User: The target is a GIY-YIG domain-containing protein from Gammaproteobacteria, and the binder is a nanobody.

Target sequence: MSGWFVYLIRTNRDTLYTGVTRDVERRFEEHSSGGPKAAKALRGRGPLSLEFQCAMRSKSDALKLEVEIKRWPKSRKEQLIRRGPPFLAEYLGKDYQGVAQVD

Starting nanobody: QLQLVESGGGLVQPGGSLRLSCAASGFFFGGYRMAWVRQPHGKGLEYIAQINGQGRDTYYSDSVKGRFTISRDNAKNTLYLQMNSLKPEDTAMYYCAKSTLGPPGRILYKGQGTQVTVSS

Modelled complex:
Amino acid sequence: MSGWFVYLIRTNRDTLYTGVTRDVERRFEEHSSGGPKAAKALRGRGPLSLEFQCAMRSKSDALKLEVEIKRWPKSRKEQLIRRGPPFLAEYLGKDYQGVAQVD
Amino acid sequence: QLQLVESGGGLVQPGGSLRLSCAASGFFFGGYRMAWVRQPHGKGLEYIAQINGQGRDTYYSDSVKGRFTISRDNAKNTLYLQMNSLKPEDTAMYYCAKSTLGPPGRILYKGQGTQVTVSS
């Protein structure tokens, strides 16, 4: 059974989109196609680039992290991309347990 | 089927130049960060250069910065590495890699590699 992932997509305007899915490659291809399955915020913003993904322990943890990341300034999202999942413990606390595996 | 095929390696003298190519197929090439990694004989992989899907955000390790240039042509599904001022310590197997994280990024898939040997 596949788990849940949080991911970040960069738009042609250098903005960052946060999403949750069970299949990052499929979802990214849907967004990149620009069709009805693409998120409204990403339509017309191609070419898109997949910048981050992280497997989450549960759907609940993925949704919680998505909400948290969406509140972040762009600079913090860039730090997550640059440093990877270990950055989550640095920012959210060393006891943070939402990630299924350390990258 | 996903494939990354590296080419352009060979034997070159110190101070020389080579240009590596990587032909990509089986995935949406322009949407992914791509990287060059290398492995000297008997040693671990070293991330040396990375470029985002749009071709605008690049990373270089200190060992190659200023000498190597990563680039991509998304219309041709091809990744490039221009290597100038080559040194014997650049001798390694060079791999094209698909990555989803910024530098240093996780490798999702790498090709079979192309050998670069720098020797007088």

What is the site like?

Advisor: It spans target strand residues R10, D14 and S49 to Q53, along with helical residues including E25, F28, E29, E78, I81 and R82. All structures and binding outcomes here are computed predictions, not measurements. Numbering is sequential along each chain, with no antibody scheme, and the template is the best design so far.

User: With F to N at position 28, does the nanobody hold onto the target as well as before?

Advisor: Yes, and far better, by prediction. Binder F28 packs against target F28, whereas the smaller asparagine only grazes target F28, E29 and S32. Binder Y32 gains a hydrogen bond to target E29, and binder N52 meets target E51, so removing the ring may let other residues settle. This variant becomes the template.

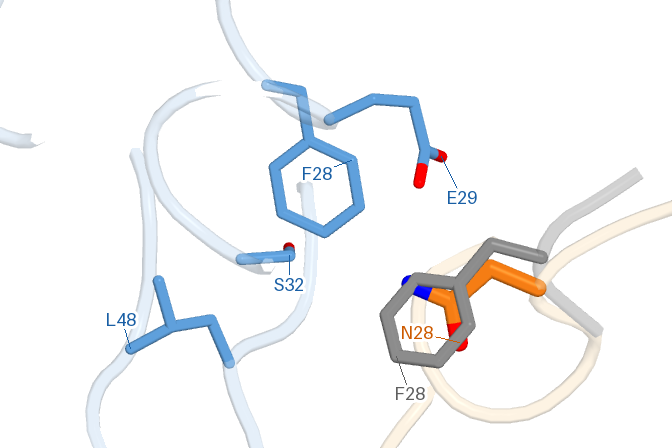
F to N at position 28, with the old side chain gray, the new one orange, and target F28, E29, S32 and L48 blue. These views use one predicted model apiece and draw its polar contacts as dashes; the discussion ignores those that don't recur across predictions.

User: What's G to R at position 31 likely to do to binding?

Advisor: Likely diminish it greatly. Binder G31 makes a backbone hydrogen bond with target L50, and the variant has no reliable modelled placement. A long side chain may fit poorly where the backbones approach so closely.

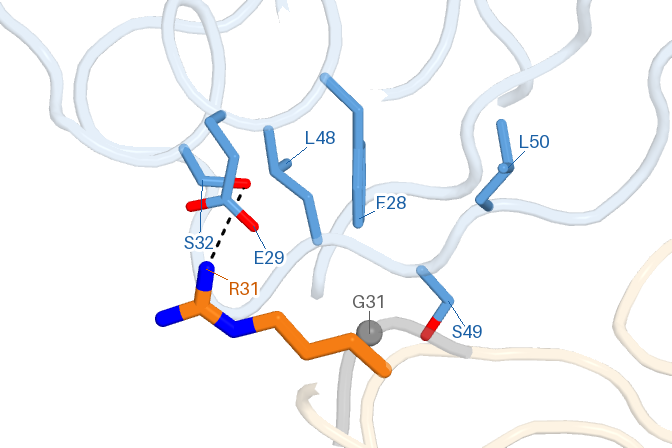
G to R at position 31, near target F28, S32 and L50.

User: Suppose someone swaps in G to T at position 31, R to Q at 56 and D to R at 57. Is that an upgrade?

Advisor: No, a large predicted downgrade. The mutations replace the glycine beside target L50 and the arginine that pairs with target D14, while binder D57 has no consistent partner to lose. No dependable complex emerges, and the blame cannot be divided.

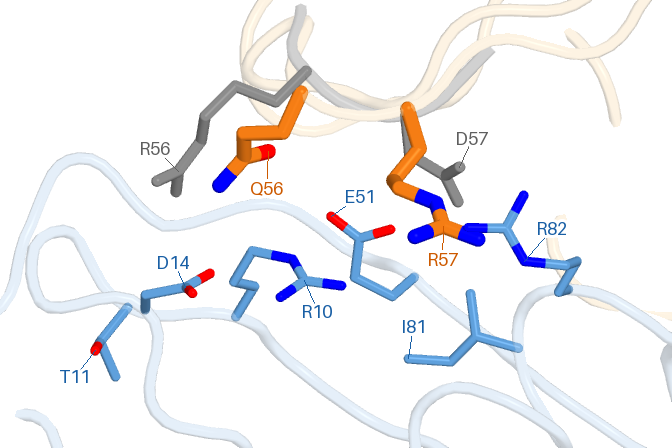
R to Q at position 56 and D to R at 57, overlaid on the template's pose near target R10, D14 and E51.

User: Sort Q to N at position 54 plus L to P at 101: stronger binder, weaker binder, or no change?

Advisor: A much stronger predicted binder, and the new template. Binder L101 rests only on target Q53, but proline lies along target L50, E51, F52 and Q53, suggesting that its rigid ring suits this strand. Binder Q54 touches target R10, T11 and S49, while the shorter asparagine just brushes R10. Binder R33 also loses its salt bridge to target E51. Neither mutation can take sole credit.

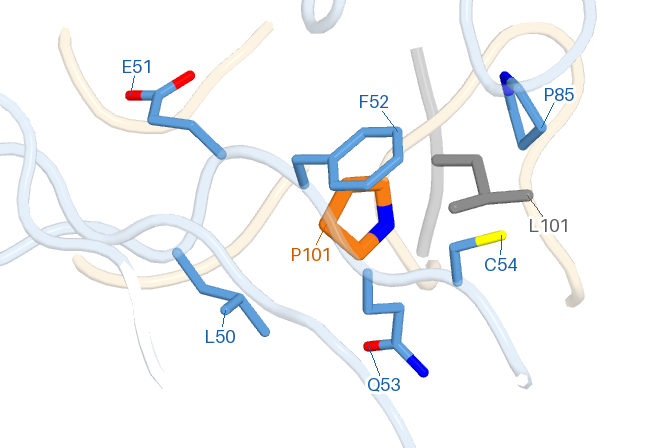
L to P at position 101, beside target L50 to Q53.

User: Does the variant with T to L at position 100 hold on as well?

Advisor: No, it is predicted to hold on far less well. Both side chains lean against target Q53, so the contacts don't explain the drop. Threonine's small size or hydroxyl may matter beside that polar residue.

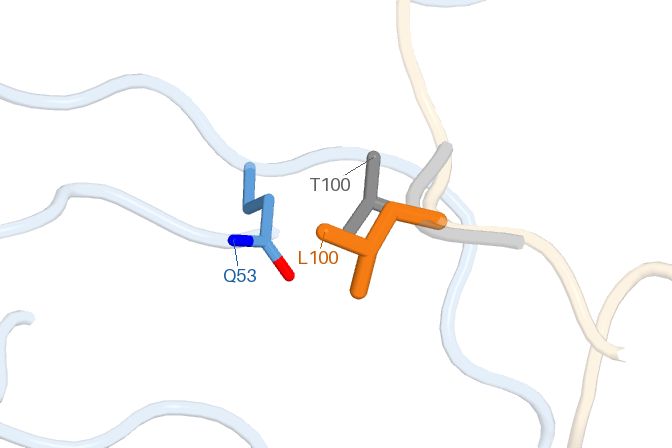
T to L at position 100, beside target Q53.

User: What are N to W at position 28 and G to T at 31 likely to do?

Advisor: Likely diminish binding sharply, with no trustworthy placement predicted. Tryptophan puts bulk where asparagine skims the target helix, and threonine adds a branch beside the backbone bond to target L50. Either could disturb the fit.

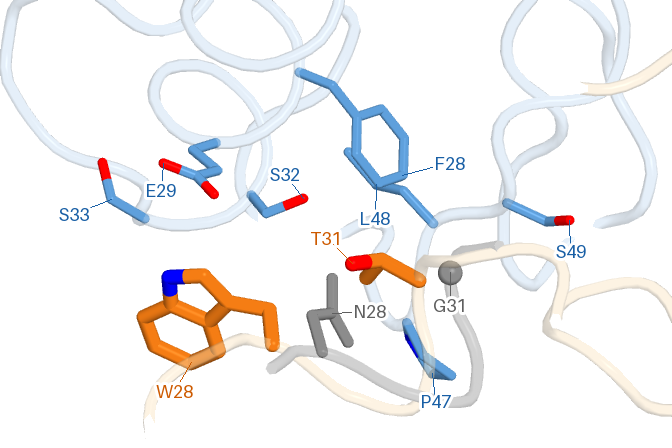
N to W at position 28 and G to T at 31, near target F28, E29 and S32.

User: Would N to E at position 28 with G to K at 31 be an upgrade?

Advisor: No, a steep computed downgrade. The binding geometry is uncertain, so the new contacts are unknown. Glutamate might repel target E29, which the neutral asparagine grazes, and lysine might crowd the glycine's approach to target L50.

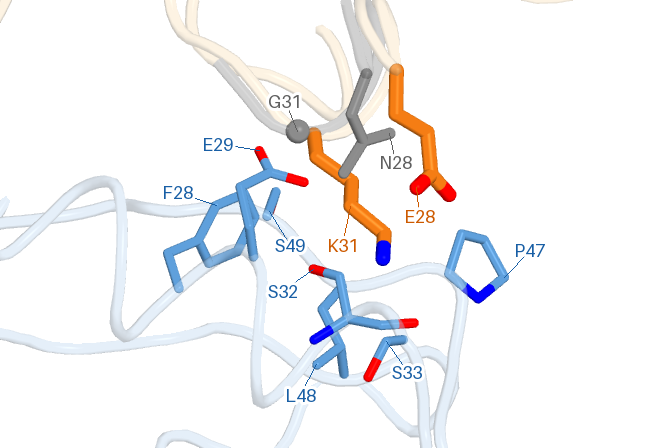
N to E at position 28 and G to K at 31, overlaid on the template's pose near target F28, E29 and L48.

User: Which bin takes G to A at position 53: stronger, weaker or unchanged?

Advisor: Much weaker, as modelled. Both residues lightly touch target S49 and E51, but binder N52 loses its packing against E51, and binder D57 is no longer near target E51 and E78. One added methyl may be enough to rearrange this loop.

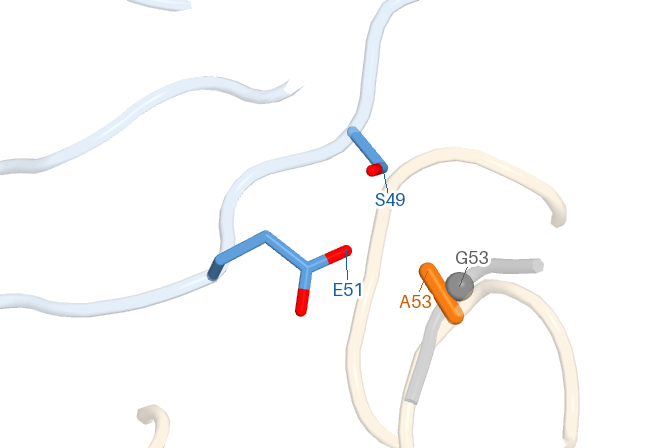
G to A at position 53, beside target S49 and E51.

User: Does binding hold up with N to Y at position 28, D to Y at 57 and P to K at 103?

Advisor: No, predicted binding falls greatly, and no convincing complex forms. A ring returns to binder position 28, tyrosine replaces an aspartate near target acids, and lysine brings positive charge where proline rests on target R83. The ring or the lysine could be responsible, but neither is isolated.

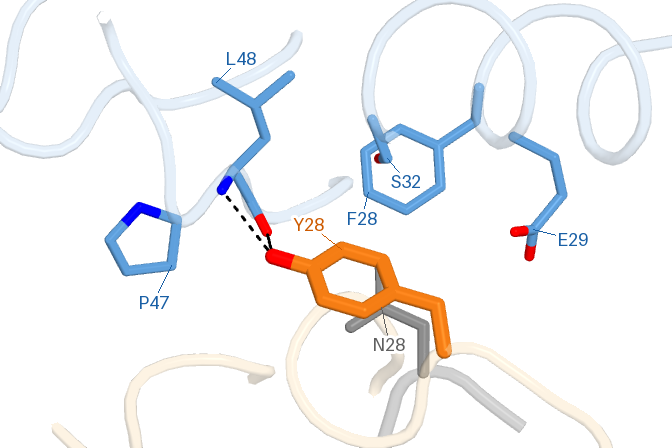
N to Y at position 28, near target F28, E29 and S32.

User: What's the likely effect of G to L at position 31, G to Y at 53 and P to I at 101?

Advisor: A large expected loss of binding. The two glycines and the proline all sit along target S49 to Q53, and larger side chains may obstruct that approach. The variant cannot be placed reliably, so this remains an inference.

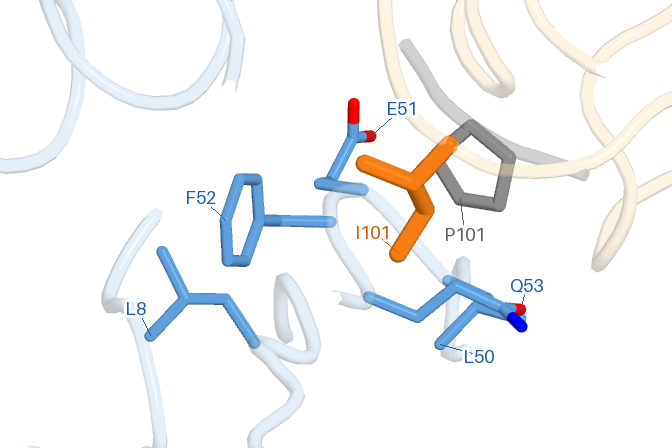
P to I at position 101, overlaid on the template's pose beside target L50 to Q53.

User: Suppose the mutations are N to L at position 54 and T to V at 100. An upgrade?

Advisor: No, a major predicted downgrade. Leucine reaches target R10, P47 and S49, where asparagine only skims R10, and valine keeps threonine's contact with target Q53. Binder N28 and G53 gain hydrogen bonds, but binder Y32 and N52 lose packing against target E29 and E51, respectively. Nonpolar replacements may suit these largely polar surroundings poorly.

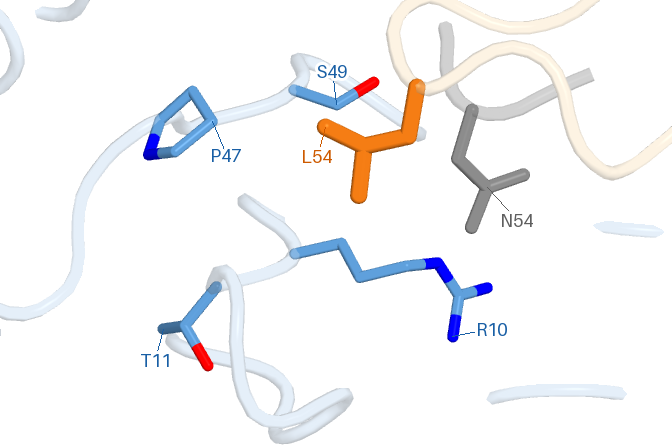
N to L at position 54, near target R10, P47 and S49.

User: Sort G to N at position 30 with P to Y at 101: stronger, weaker or no change?

Advisor: Essentially no predicted change, so the template stays. Binder position 30 still grazes target L48. Tyrosine trades proline's run along the strand for target F52, G84 and P85. Binder G102 gains a backbone bond to target I81 and binder R33 pairs with target E51, while binder Y32 lets go of target E29. Gains and losses plausibly cancel.

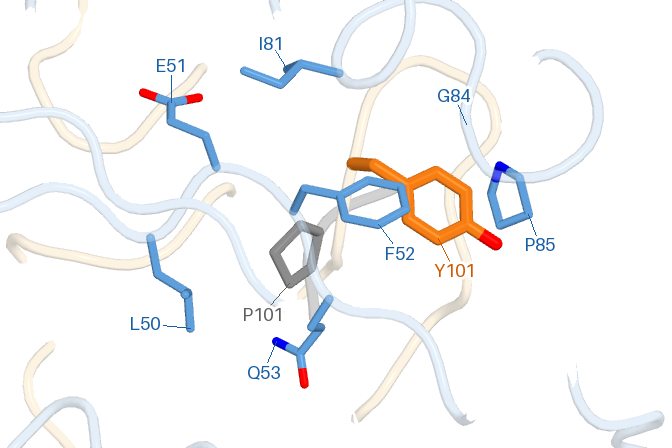
P to Y at position 101, near target F52, G84 and P85.

User: With R to Y at position 33, D to Y at 57 and P to Q at 103, does it hold on as well?

Advisor: Yes, and better, in the prediction, making this the template. Binder Y33 packs against target E51 and hydrogen-bonds to its backbone, where arginine makes only slight contact. Binder D57 sits near the like charges of target E51 and E78, whereas tyrosine hydrogen-bonds to E78 and lies against target I81 and R82, probably easing repulsion. Binder Q103 exchanges proline's packing on target R83 for a hydrogen bond to the R82 backbone, and binder R56 gains a salt bridge to target E78. The gain belongs to the mutations as a set.

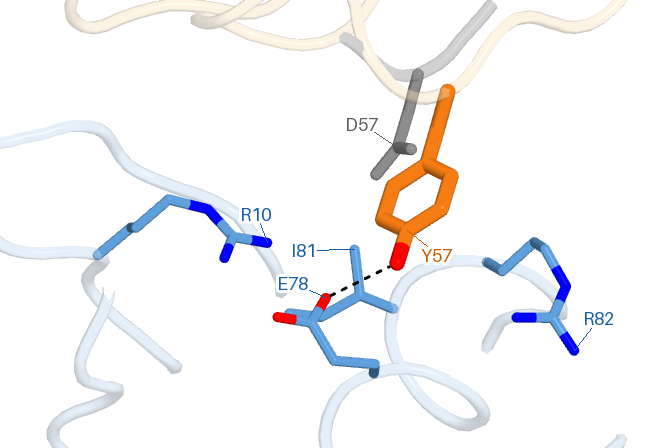
D to Y at position 57, near target E78, I81 and R82.

User: What are G to L at position 31, Y to R at 33 and N to Q at 54 likely to do?

Advisor: Likely weaken binding greatly. Leucine keeps the backbone bond to target L50 and touches target F28 and S32. Arginine replaces tyrosine's contacts with a salt bridge to target E51, and the longer glutamine reaches the backbone of target T11 and P47. However, the modelled nanobody shifts, and binder R56 loses target E78. The new contacts seem to come at the expense of the overall fit.

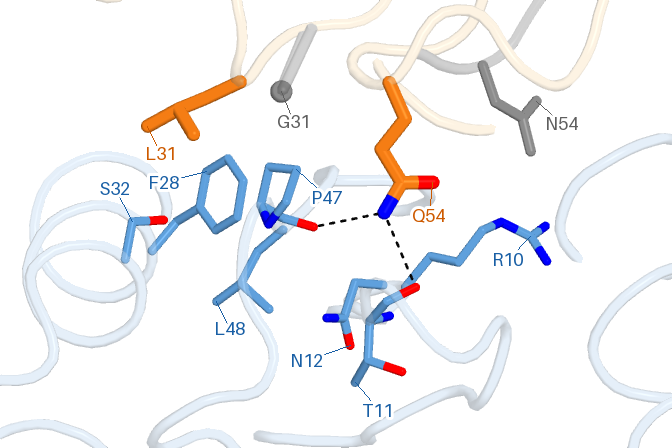
G to L at position 31 and N to Q at 54, near target T11, F28, S32 and P47.

User: Would swapping in Y to D at position 57 and T to V at 100 be an upgrade?

Advisor: No, a large modelled downgrade. Aspartate gives up tyrosine's hold on target E78, I81 and R82 without finding a stable partner, and binder Q103 loses its bond to R82. Valine still meets target Q53, but may contribute to the loss too.

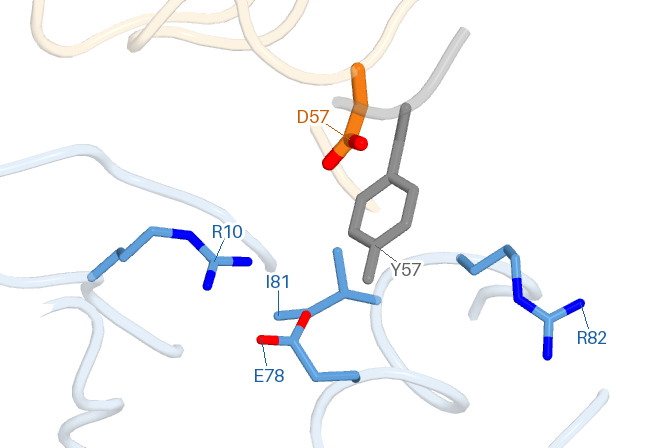
Y to D at position 57, near target E78, I81 and R82.

User: Which bin takes G to Y at position 30 with Q to G at 103: stronger, weaker or no change?

Advisor: No appreciable predicted change, so the template is kept. Tyrosine covers target P47, L48 and S49, where glycine hardly makes contact, while binder G103 forfeits glutamine's bond to target R82. The effects may offset each other, or both may be small.

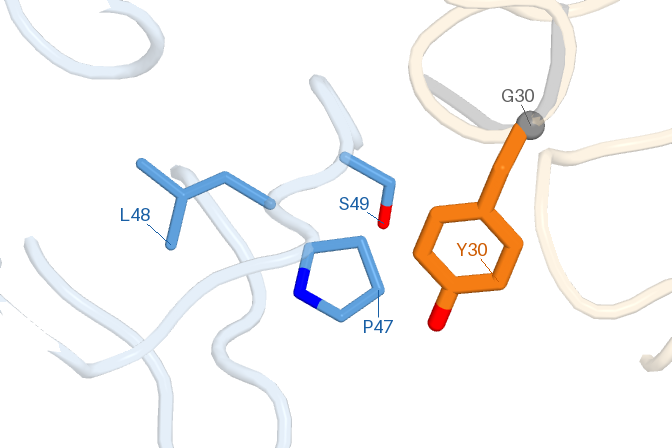
G to Y at position 30, beside target P47, L48 and S49.

User: Which design is best overall?

Advisor: The one carrying F to N at position 28, R to Y at 33, Q to N at 54, D to Y at 57, L to P at 101 and P to Q at 103. It is predicted to bind far better than the start, with a confidently modelled interface.

Its sequence: QLQLVESGGGLVQPGGSLRLSCAASGFNFGGYYMAWVRQPHGKGLEYIAQINGNGRYTYYSDSVKGRFTISRDNAKNTLYLQMNSLKPEDTAMYYCAKSTPGQPGRILYKGQGTQVTVSS

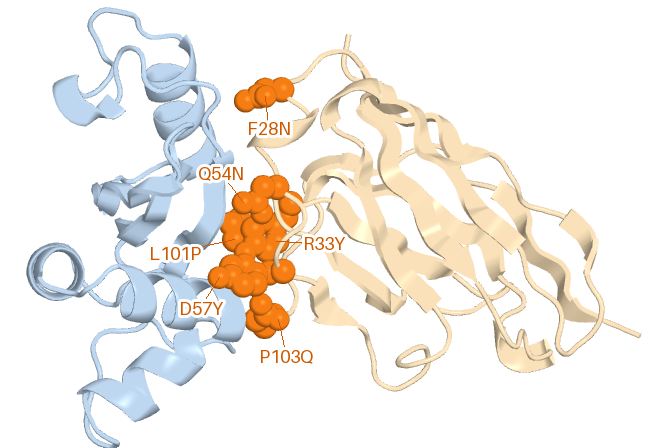
The whole final complex, with the target pale blue, the binder pale orange and side chains that differ from the start as orange spheres.

User: What does this target want from a binder?

Advisor: Along the target strand from L50 to Q53, the predictions favor a close fit: binder G31 for backbone pairing, Y33 for packing and hydrogen bonding, and compact T100 and P101. At the target helices they favor complementary charges and tyrosines, with binder K98 and Y32 engaging target E25 and E29, and binder R56 and Y57 engaging target E78. Small polar asparagines suit binder positions 28 and 54, while 30, 101 and 103 show some latitude in paired mutations.

The predictions disfavor aromatic bulk at binder position 28, replacing glycine at 31 or 53, leucine or valine at 100, and an acid at 57. Many of these preferences rest on combined mutations, so the firmest are those seen alone: asparagine over phenylalanine at 28, glycine at 31 and 53, and threonine at 100.